# Designing a nanobody against a ribosomal subunit interface protein

The target is a ribosomal subunit interface protein from unclassified Betaproteobacteria.

Target sequence: MEPDSIRALIEHQSAELRALFPQITDCHSALEQWSEDGERRHSLWLDIRWPQRQALVSGPALHDAQAAVDAAFRLARERVAPTARA

Starting nanobody, numbered sequentially rather than by an antibody scheme: QVQLVESGGGLAKPGGSLRLSCVATGTIYRIFLMGWYRQAPGKDRELVAEILMSGSINYADSVKGRFTISRDDAKNAVYLQMSDLKSEDTAVYYCNIRATPDDVRVGPLHNYWGQGTRVTVSS

Co-folded model of the target and the binder:
Amino acid sequence: MEPDSIRALIEHQSAELRALFPQITDCHSALEQWSEDGERRHSLWLDIRWPQRQALVSGPALHDAQAAVDAAFRLARERVAPTARA
Amino acid sequence: QVQLVESGGGLAKPGGSLRLSCVATGTIYRIFLMGWYRQAPGKDRELVAEILMSGSINYADSVKGRFTISRDDAKNAVYLQMSDLKSEDTAVYYCNIRATPDDVRVGPLHNYWGQGTRVTVSS
């Protein structure tokens, strides 16, 4: 997956997350990429904040960039949902 | 533009204590994690302790109960209190910070390393 395509996927998923949880005030993403034993790895880190709260996600390291992004945002939804209910 | 300044290494006797310090300077915008790694001669670099910005802490099994990691957010500093030192703790210890240099919504994670500080534990 090309770097611009990965960025676009992250931006899309971030927008979806914020639409699901309007209380989110800040969502930053940091993509970690490296090669291990000749194979490419991707891990997406997310810093998600809402009033007086924070969820920090360290997503799984995966070969497939789309899968890594999807997994990180799935973890983010799990972390935000229980604490976002009022 | 990021500099990690490490200190506190040196020579210790078995059962002794050392306190490592690492202060980050330069343009760091959002820190995700701070930590310590070590590398003994002929071995791979291994995680010793890490603290996430959320406050979660992870230790290598070999140092649990003997080492304590802490941070000072005002100074962008991370510390490793090492107690009950053993000869197998002899290594070069490296400060590690994973952060972004800009407050961008989507960016690459930068992995910053110190130059290393030597810890020698010998009877």
């Amino acid at each position: 997956m090309e770097p611009d395509s990965i960025r676009a996927l992250i931006e899309h998923q971030s927008a979806e997350l914020r639409a699901l949880f309007p209380q989110i005030t800040d969502c930053h993403s940091a993509l970690e990429q490296w090669s291990e034993d000749g194979e490419r790895r991707h891990s997406l880190w997310l810093d998600i904040r809402w009033p007086q709260r924070q969820a920090l996600v360290s997503g799984p390291a995966l070969h497939d960039a789309q899968a890594a992004v999807d997994a990180a945002f799935r973890l983010a939804r799990e972390r935000v949902a229980p604490t976002a209910r009022a | 533009q990021v500099q990690l300044v490490e200190s506190g290494g040196g020579l210790a006797k078995p059962g002794g204590s050392l306190r490592l310090s690492c202060v980050a300077t330069g343009t760091i915008y959002r820190i995700f994690l701070m930590g310590w790694y070590r590398q003994a001669p002929g071995k791979d670099r291994e995680l010793v302790a890490e603290i996430l910005m959320s406050g979660s802490i992870n230790y290598a099994d070999s140092v649990k109960g003997r080492f304590t990691i802490s941070r000072d957010d005002a100074k962008n500093a991370v510390y490793l209190q090492m107690s009950d030192l053993k000869s197998e703790d002899t290594a070069v210890y490296y400060c590690n910070i994973r952060a972004t240099p800009d407050d961008v919504r989507v960016g690459p994670l930068h992995n910053y390393w110190g130059q290393g500080t030597r810890v020698t534990v010998s009877s």

All structures and effects described here are predictions from a structural model, plausible but not verified by experiment.

## CDR3 and the target strand

Step 1. In the event of G107S, affinity for the target will probably increase greatly. Binder position 107, in CDR3, forms backbone hydrogen bonds with the target's strand residues S29 and L31, whether it is glycine or serine. Elsewhere, the binder's M53 gains contact with the target's D47 and L56, and its V104 gains a backbone hydrogen bond to the target's H28. Serine is less flexible than glycine, so it may steady the loop in a shape suited to strand pairing. This design becomes the template, the best so far, on which further swaps are made.

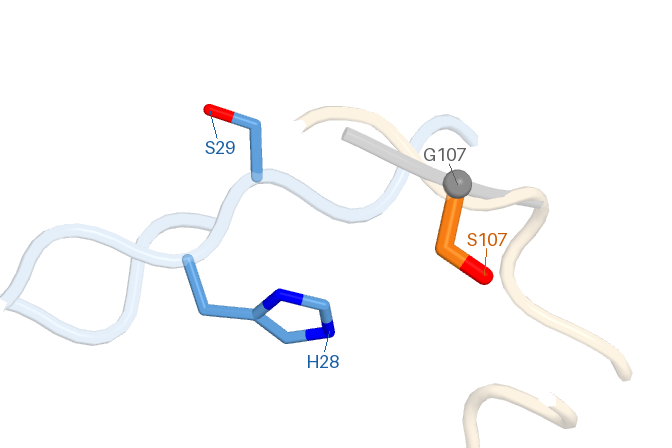
G107S beside the target's H28 and S29, with the old side chain in gray, the new one in orange and target residues in blue. Here and below, any dashes link polar atoms that lie close in one sampled model; the discussion ignores those that don't recur across predictions.

Step 2. With L109Q in place, the target is predicted to be engaged far worse than by the template. The binder's L109 rests against the target's A30, E32 and W45, while its backbone hydrogen-bonds to the target's L31. The glutamine variant cannot be placed reliably. A polar amide is probably a poor cover for the nonpolar surfaces of alanine and tryptophan, and leucine stays.

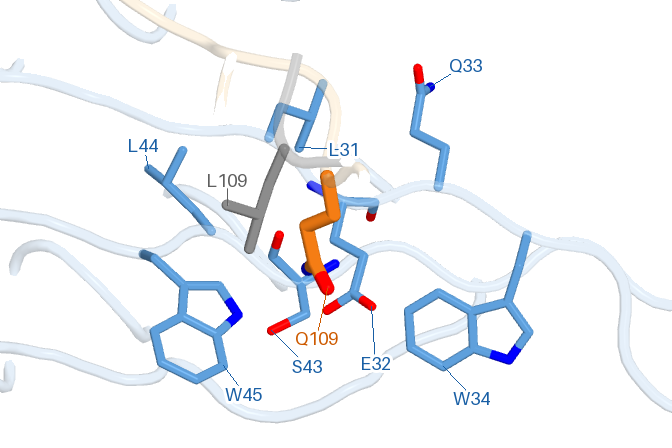
L109Q laid onto the earlier design's pose, near target residues including L31, E32 and W45.

## CDR1, CDR2 and the neighboring CDR3 contacts

Step 3. Here's the takeaway for S56I: predicted binding improves. Neither serine nor isoleucine at this CDR2 position holds a steady contact with the target, so the contacts do not explain the gain. The swap joins the template.

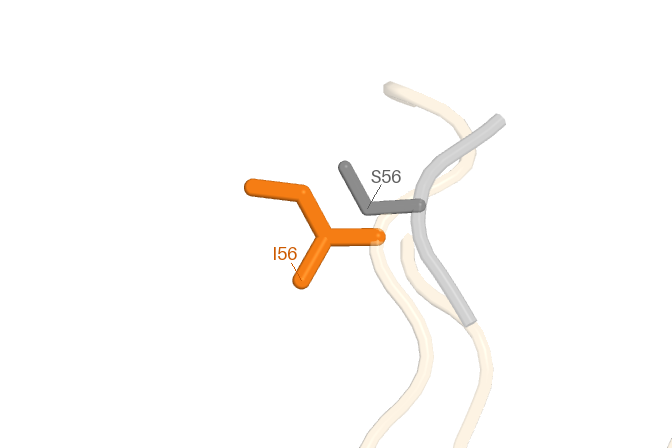
S56I, with no target residue near enough to be drawn.

Step 4. In this binder, R30G is expected to reduce binding sharply. R30, in CDR1, forms a salt bridge with the target's D47 and both touches and hydrogen-bonds to the target's H28, though it also sits near the like-charged R49. Glycine has no side chain to do this work, and the model finds no dependable pose. The arginine's attractions seem to outweigh any repulsion, and it is retained.

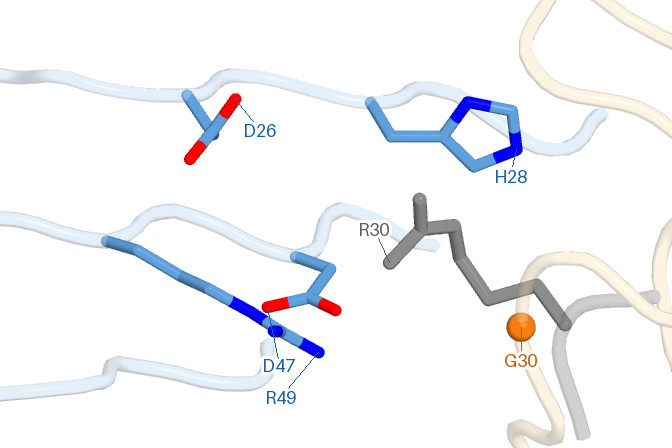
R30G with the target's D26, H28, D47 and R49.

Step 5. The S54A+S107I+P108K variant is thought to leave this binder far less able to bind the target. In the template, the binder's S54 touches the target's L56, S107 pairs with the target strand, and P108 only grazes the target's L31. The variant has no trustworthy placement. A bulky, branched isoleucine could disturb the strand pairing, but the three effects cannot be separated. None of the swaps is kept.

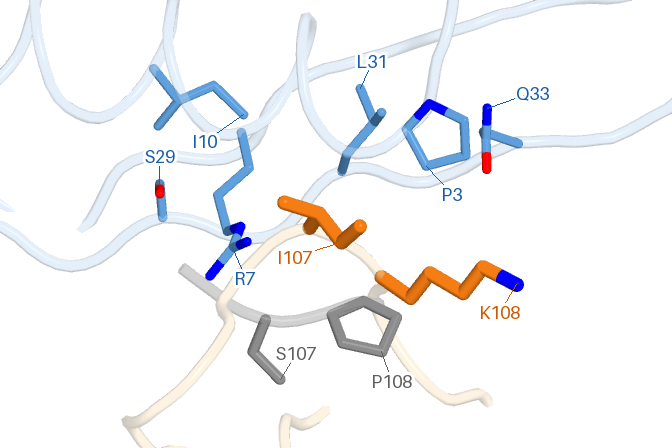
S107I and P108K with the target's P3, R7, I10, S29, L31 and Q33.

Step 6. The model suggests that R30Q leaves affinity for the target lower than before. Glutamine gives up arginine's contacts with the target's H28 and D47, instead hydrogen-bonding to the target's R49 and Q54 and touching its L56. The binder's Y29 also reaches the target's R49, but in CDR2, L52 loses the target's L56 and M53 loses its D47. A neutral polar side chain finds new partners, yet these apparently do not repay the lost salt bridge and packing. The template keeps R30.

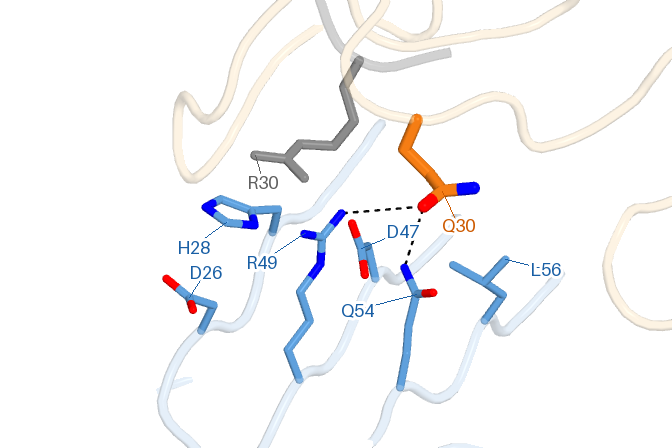
R30Q among the target's D26, H28, D47, R49, Q54 and L56.

Step 7. In the event of F32A+R105Y+L109K, affinity will probably fall steeply. The binder's F32 normally spreads over the target's A30, W45, D47 and L56, next to the surface that L109 covers. Its R105 makes a backbone hydrogen bond to the target's S29. The variant shrinks one hydrophobic side chain and makes the other charged, which may be why no convincing complex emerges, although no single swap can be blamed. The template stands.

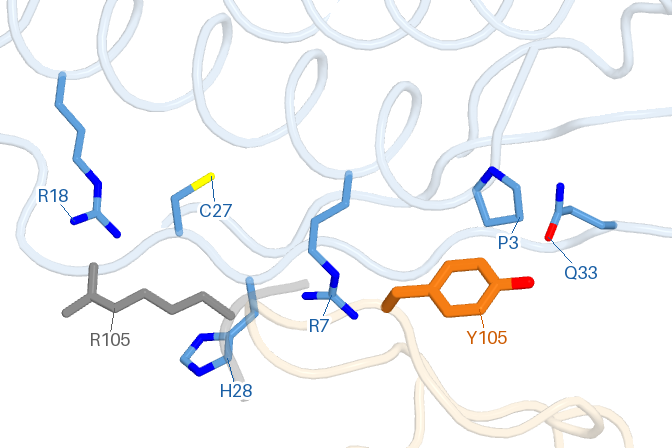
R105Y laid onto the earlier design's pose, near target residues including R18, C27 and H28.

Step 8. With L33I+S54G+R105Y in place, the modelled binding is weaker than the template's. The binder's I33 touches the target's W45 as leucine did, while G54 trades contact with the target's L56 for a faint brush with its Q54. Y105 lies against the target's E11, removing a like-charge pairing with the target's R18 but losing the backbone bond to its S29. Hydrogen bonds from the binder's R30 to the target's H28 and from V106 to the target's R7 also disappear. These losses seem to outweigh the gains, which include a salt bridge from R30 to the target's D26. The set is dropped.

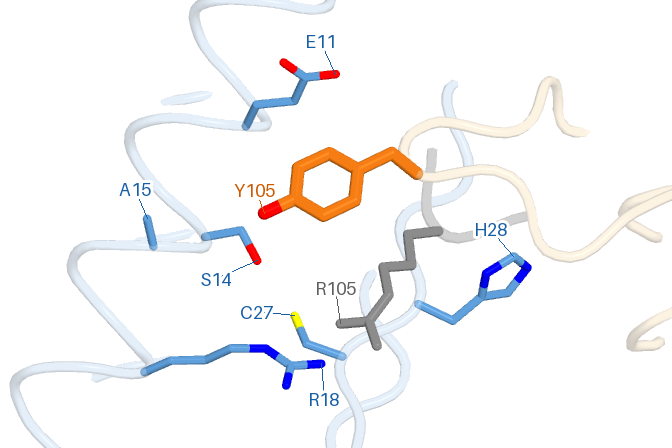
R105Y near the target's E11, S14, A15, R18, C27 and H28.

Step 9. The takeaway for R30W+F32Y+S107D is that predicted binding deteriorates badly. Tryptophan cannot form the salt bridge to the target's D47, tyrosine brings a hydroxyl to a largely nonpolar patch, and aspartate puts a charge beside the paired backbones. Any of these could explain why the pose becomes uncertain, and none is carried forward.

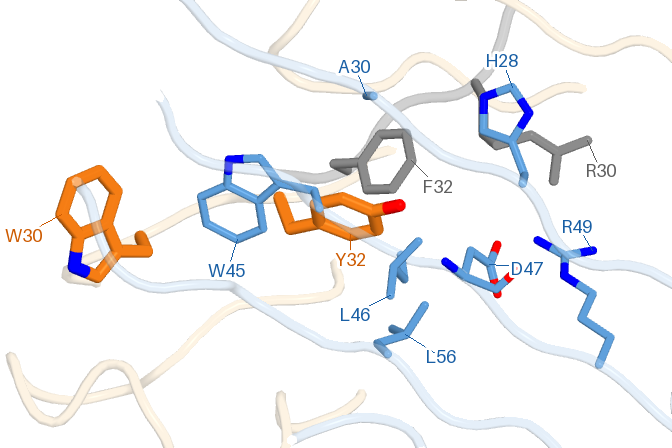
R30W and F32Y with target residues including H28, W45, D47, R49 and L56.

Step 10. In this binder, L33T+R105G+V106I is predicted to weaken binding greatly. The template's V106 nestles against the target's helix residues R7 and I10, with a backbone hydrogen bond to R7. The variant yields no reliable pose. Isoleucine may crowd the helix, glycine may loosen the loop, or threonine may cover the target's W45 less well than leucine. The template is unchanged.

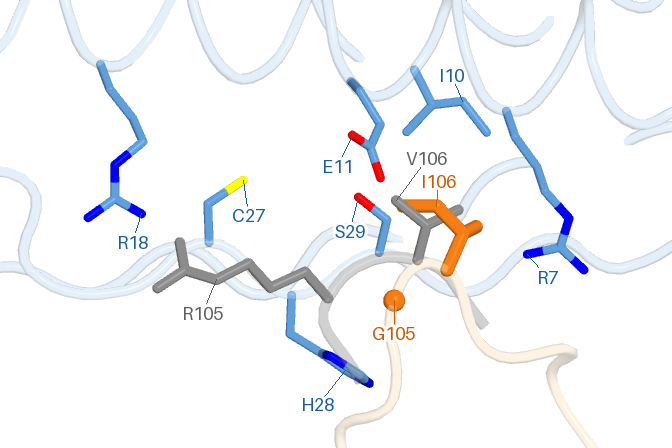
R105G and V106I with target residues including R7, I10, R18 and S29.

## Around the target's E32, W45 and L56

Step 11. The R98K+V104T+P108L variant is thought to be better able to bind the target. At CDR3 position 98, lysine preserves arginine's salt bridge to the target's E32 and adds contact with its W45. T104, like the valine before it, just brushes the target's H28, and L108 lightly touches the target's A30 and Q33 as well as L31. Lysine's combination of charge and packing is a plausible contributor, but the credit belongs to the set. All three swaps enter the template.

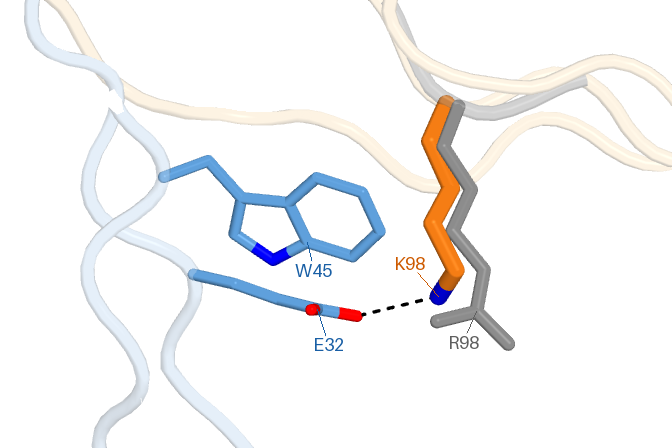
R98K beside the target's E32 and W45.

Step 12. The model suggests that K98F leaves affinity much lower than before. Phenylalanine lies against the target's E32 but cannot pair with its charge, and the contact with the target's W45 goes too. Both arginine and lysine form the salt bridge, so positive charge appears to matter here. K98 stays.

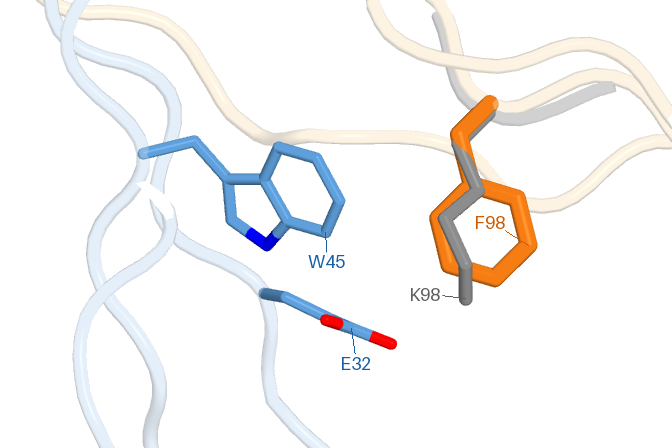
K98F beside the target's E32 and W45.

Step 13. In the event of M53F, affinity will probably decrease. The binder's methionine settles against the target's D47 and L56, whereas phenylalanine only skims the target's R49, Q54 and L56. A flexible chain seems to follow this surface better than a rigid ring. A new hydrogen bond from the binder's N111 to the target's E32 does not appear to compensate, and M53 remains.

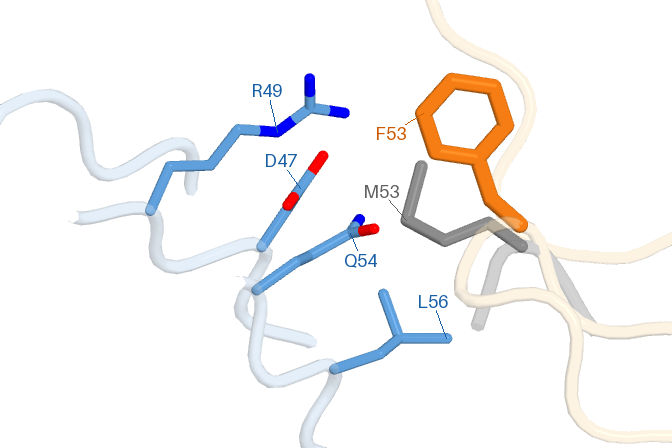
M53F with the target's D47, R49, Q54 and L56.

## Along the target strand and the face beside it

Step 14. With L109S in place, the target is expected to be engaged far worse than by the template. Serine keeps the backbone bond to the target's L31 and still touches its A30 and E32, but no longer reaches its W45. The binder's F32 and M53 also lose the target's D47. Backbone pairing is apparently insufficient without a side chain that covers the tryptophan, so the swap is set aside.

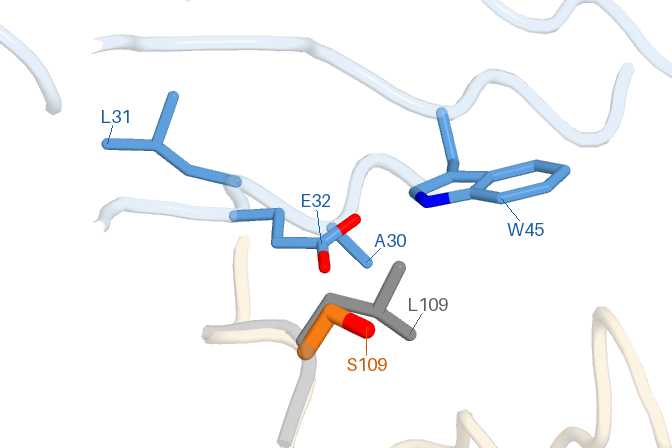
L109S with the target's A30, L31, E32 and W45.

Step 15. Here's the takeaway for L109R: computed binding deteriorates severely. Arginine could in principle pair with the target's E32, but the model cannot settle on a pose. Its charged group probably suits the target's A30 and W45 poorly, and leucine is kept.

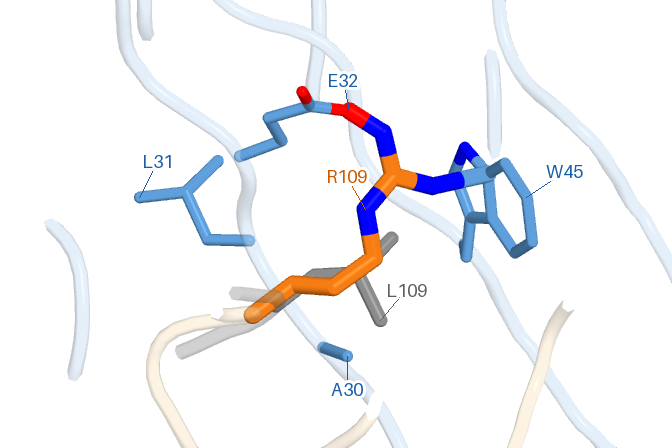
L109R with the target's A30, L31, E32 and W45.

Step 16. In this binder, L109M leaves predicted binding about the same. Methionine reproduces leucine's contacts with the target's A30, E32 and W45 and the backbone bond to its L31. Similar size and nonpolar character likely make it a workable substitute. With no clear gain, the template retains L109.

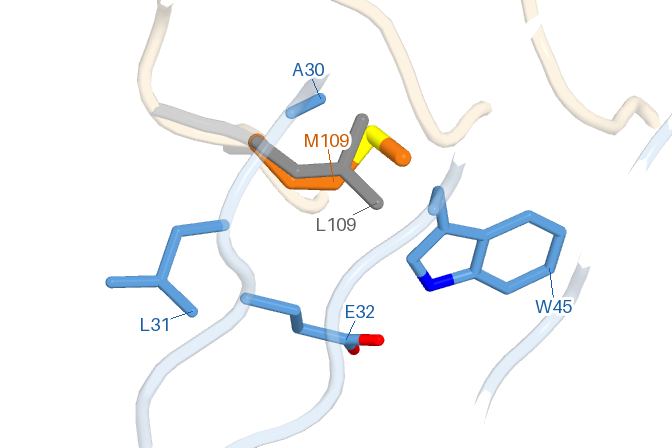
L109M with the target's A30, L31, E32 and W45.

Step 17. The S107L variant is thought to leave this binder much less able to bind. Leucine gains contact with the target's R7 and I10 and keeps the backbone bond to its L31. However, binder positions 105 and 107 both lose their backbone bonds to the target's S29, and V106 loses its bond to the target's R7. The larger side chain seems to wedge against the helix and pry the loop from the strand. Serine stays.

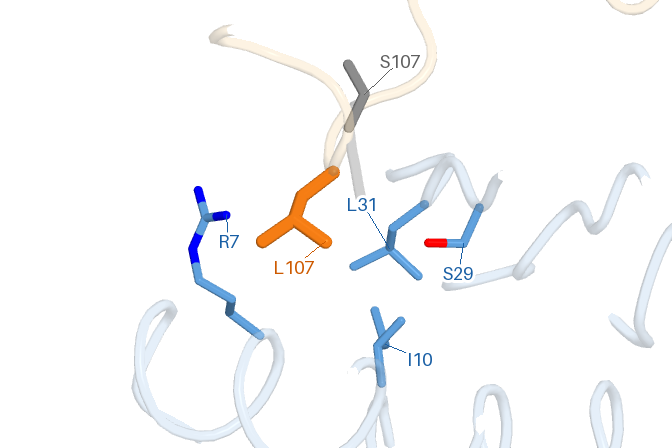
S107L with the target's R7, I10, S29 and L31.

Step 18. The model suggests that F32V leaves affinity far below the template's. Valine still touches the target's W45 and L56 but loses its A30 and D47. The binder's M53 also loses the target's D47 and L56, and K98 loses its W45. The broad phenyl ring probably supports neighboring contacts as well as making its own, and it is retained.

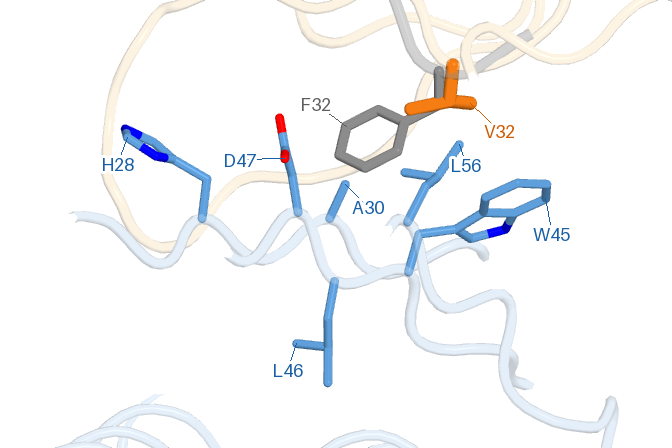
F32V with the target's H28, A30, W45, L46, D47 and L56.

Step 19. In the event of L109F, affinity will probably drop sharply. Leucine's fit against the target's A30, E32 and W45 gives way to a complex that cannot be modelled with confidence. Since methionine is tolerated, the likely problem is the ring's bulk and rigidity. The swap is not adopted.

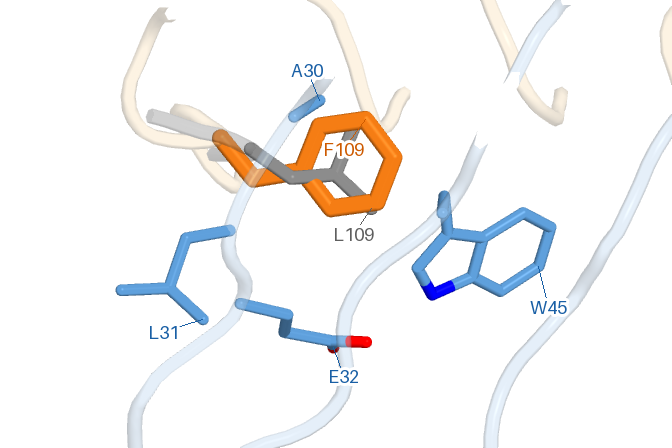
L109F with the target's A30, L31, E32 and W45.

## What this target wants from a binder

The best design is the template from step 11, carrying S56I+R98K+V104T+P108L+G107S. It has a confidently modelled interface and is predicted to bind far better than the starting nanobody.

Final sequence: QVQLVESGGGLAKPGGSLRLSCVATGTIYRIFLMGWYRQAPGKDRELVAEILMSGIINYADSVKGRFTISRDDAKNAVYLQMSDLKSEDTAVYYCNIKATPDDTRVSLLHNYWGQGTRVTVSS

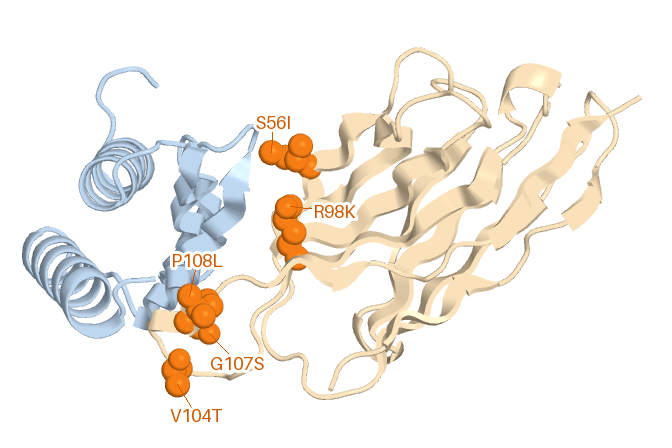
The whole final complex, with the target in pale blue, the binder in pale orange and the side chains that differ from the start as orange spheres.

The predictions favor a CDR3 whose backbone pairs with the target's S29 and L31, while V106 rests against the target's R7 and I10. Binder position 107 needs a small side chain, with serine preferred to glycine.

Over the target's A30, W45 and L56, they favor nonpolar side chains of matching shape: a broad phenylalanine at binder position 32, a flexible methionine at 53, and leucine or methionine at 109. Beside these, they favor positive charges, with the binder's R30 meeting the target's D47 and K98 meeting the target's E32. Isoleucine is also preferred to serine at binder position 56, for reasons the contacts do not reveal.

The predictions argue against removing either positive charge, shrinking the binder's F32, putting a ring at 53, or placing a small, polar, charged or aromatic side chain at 109. They also warn against bulk at 107, where extra contact with the helix appears to cost the backbone pairing that holds the loop in place.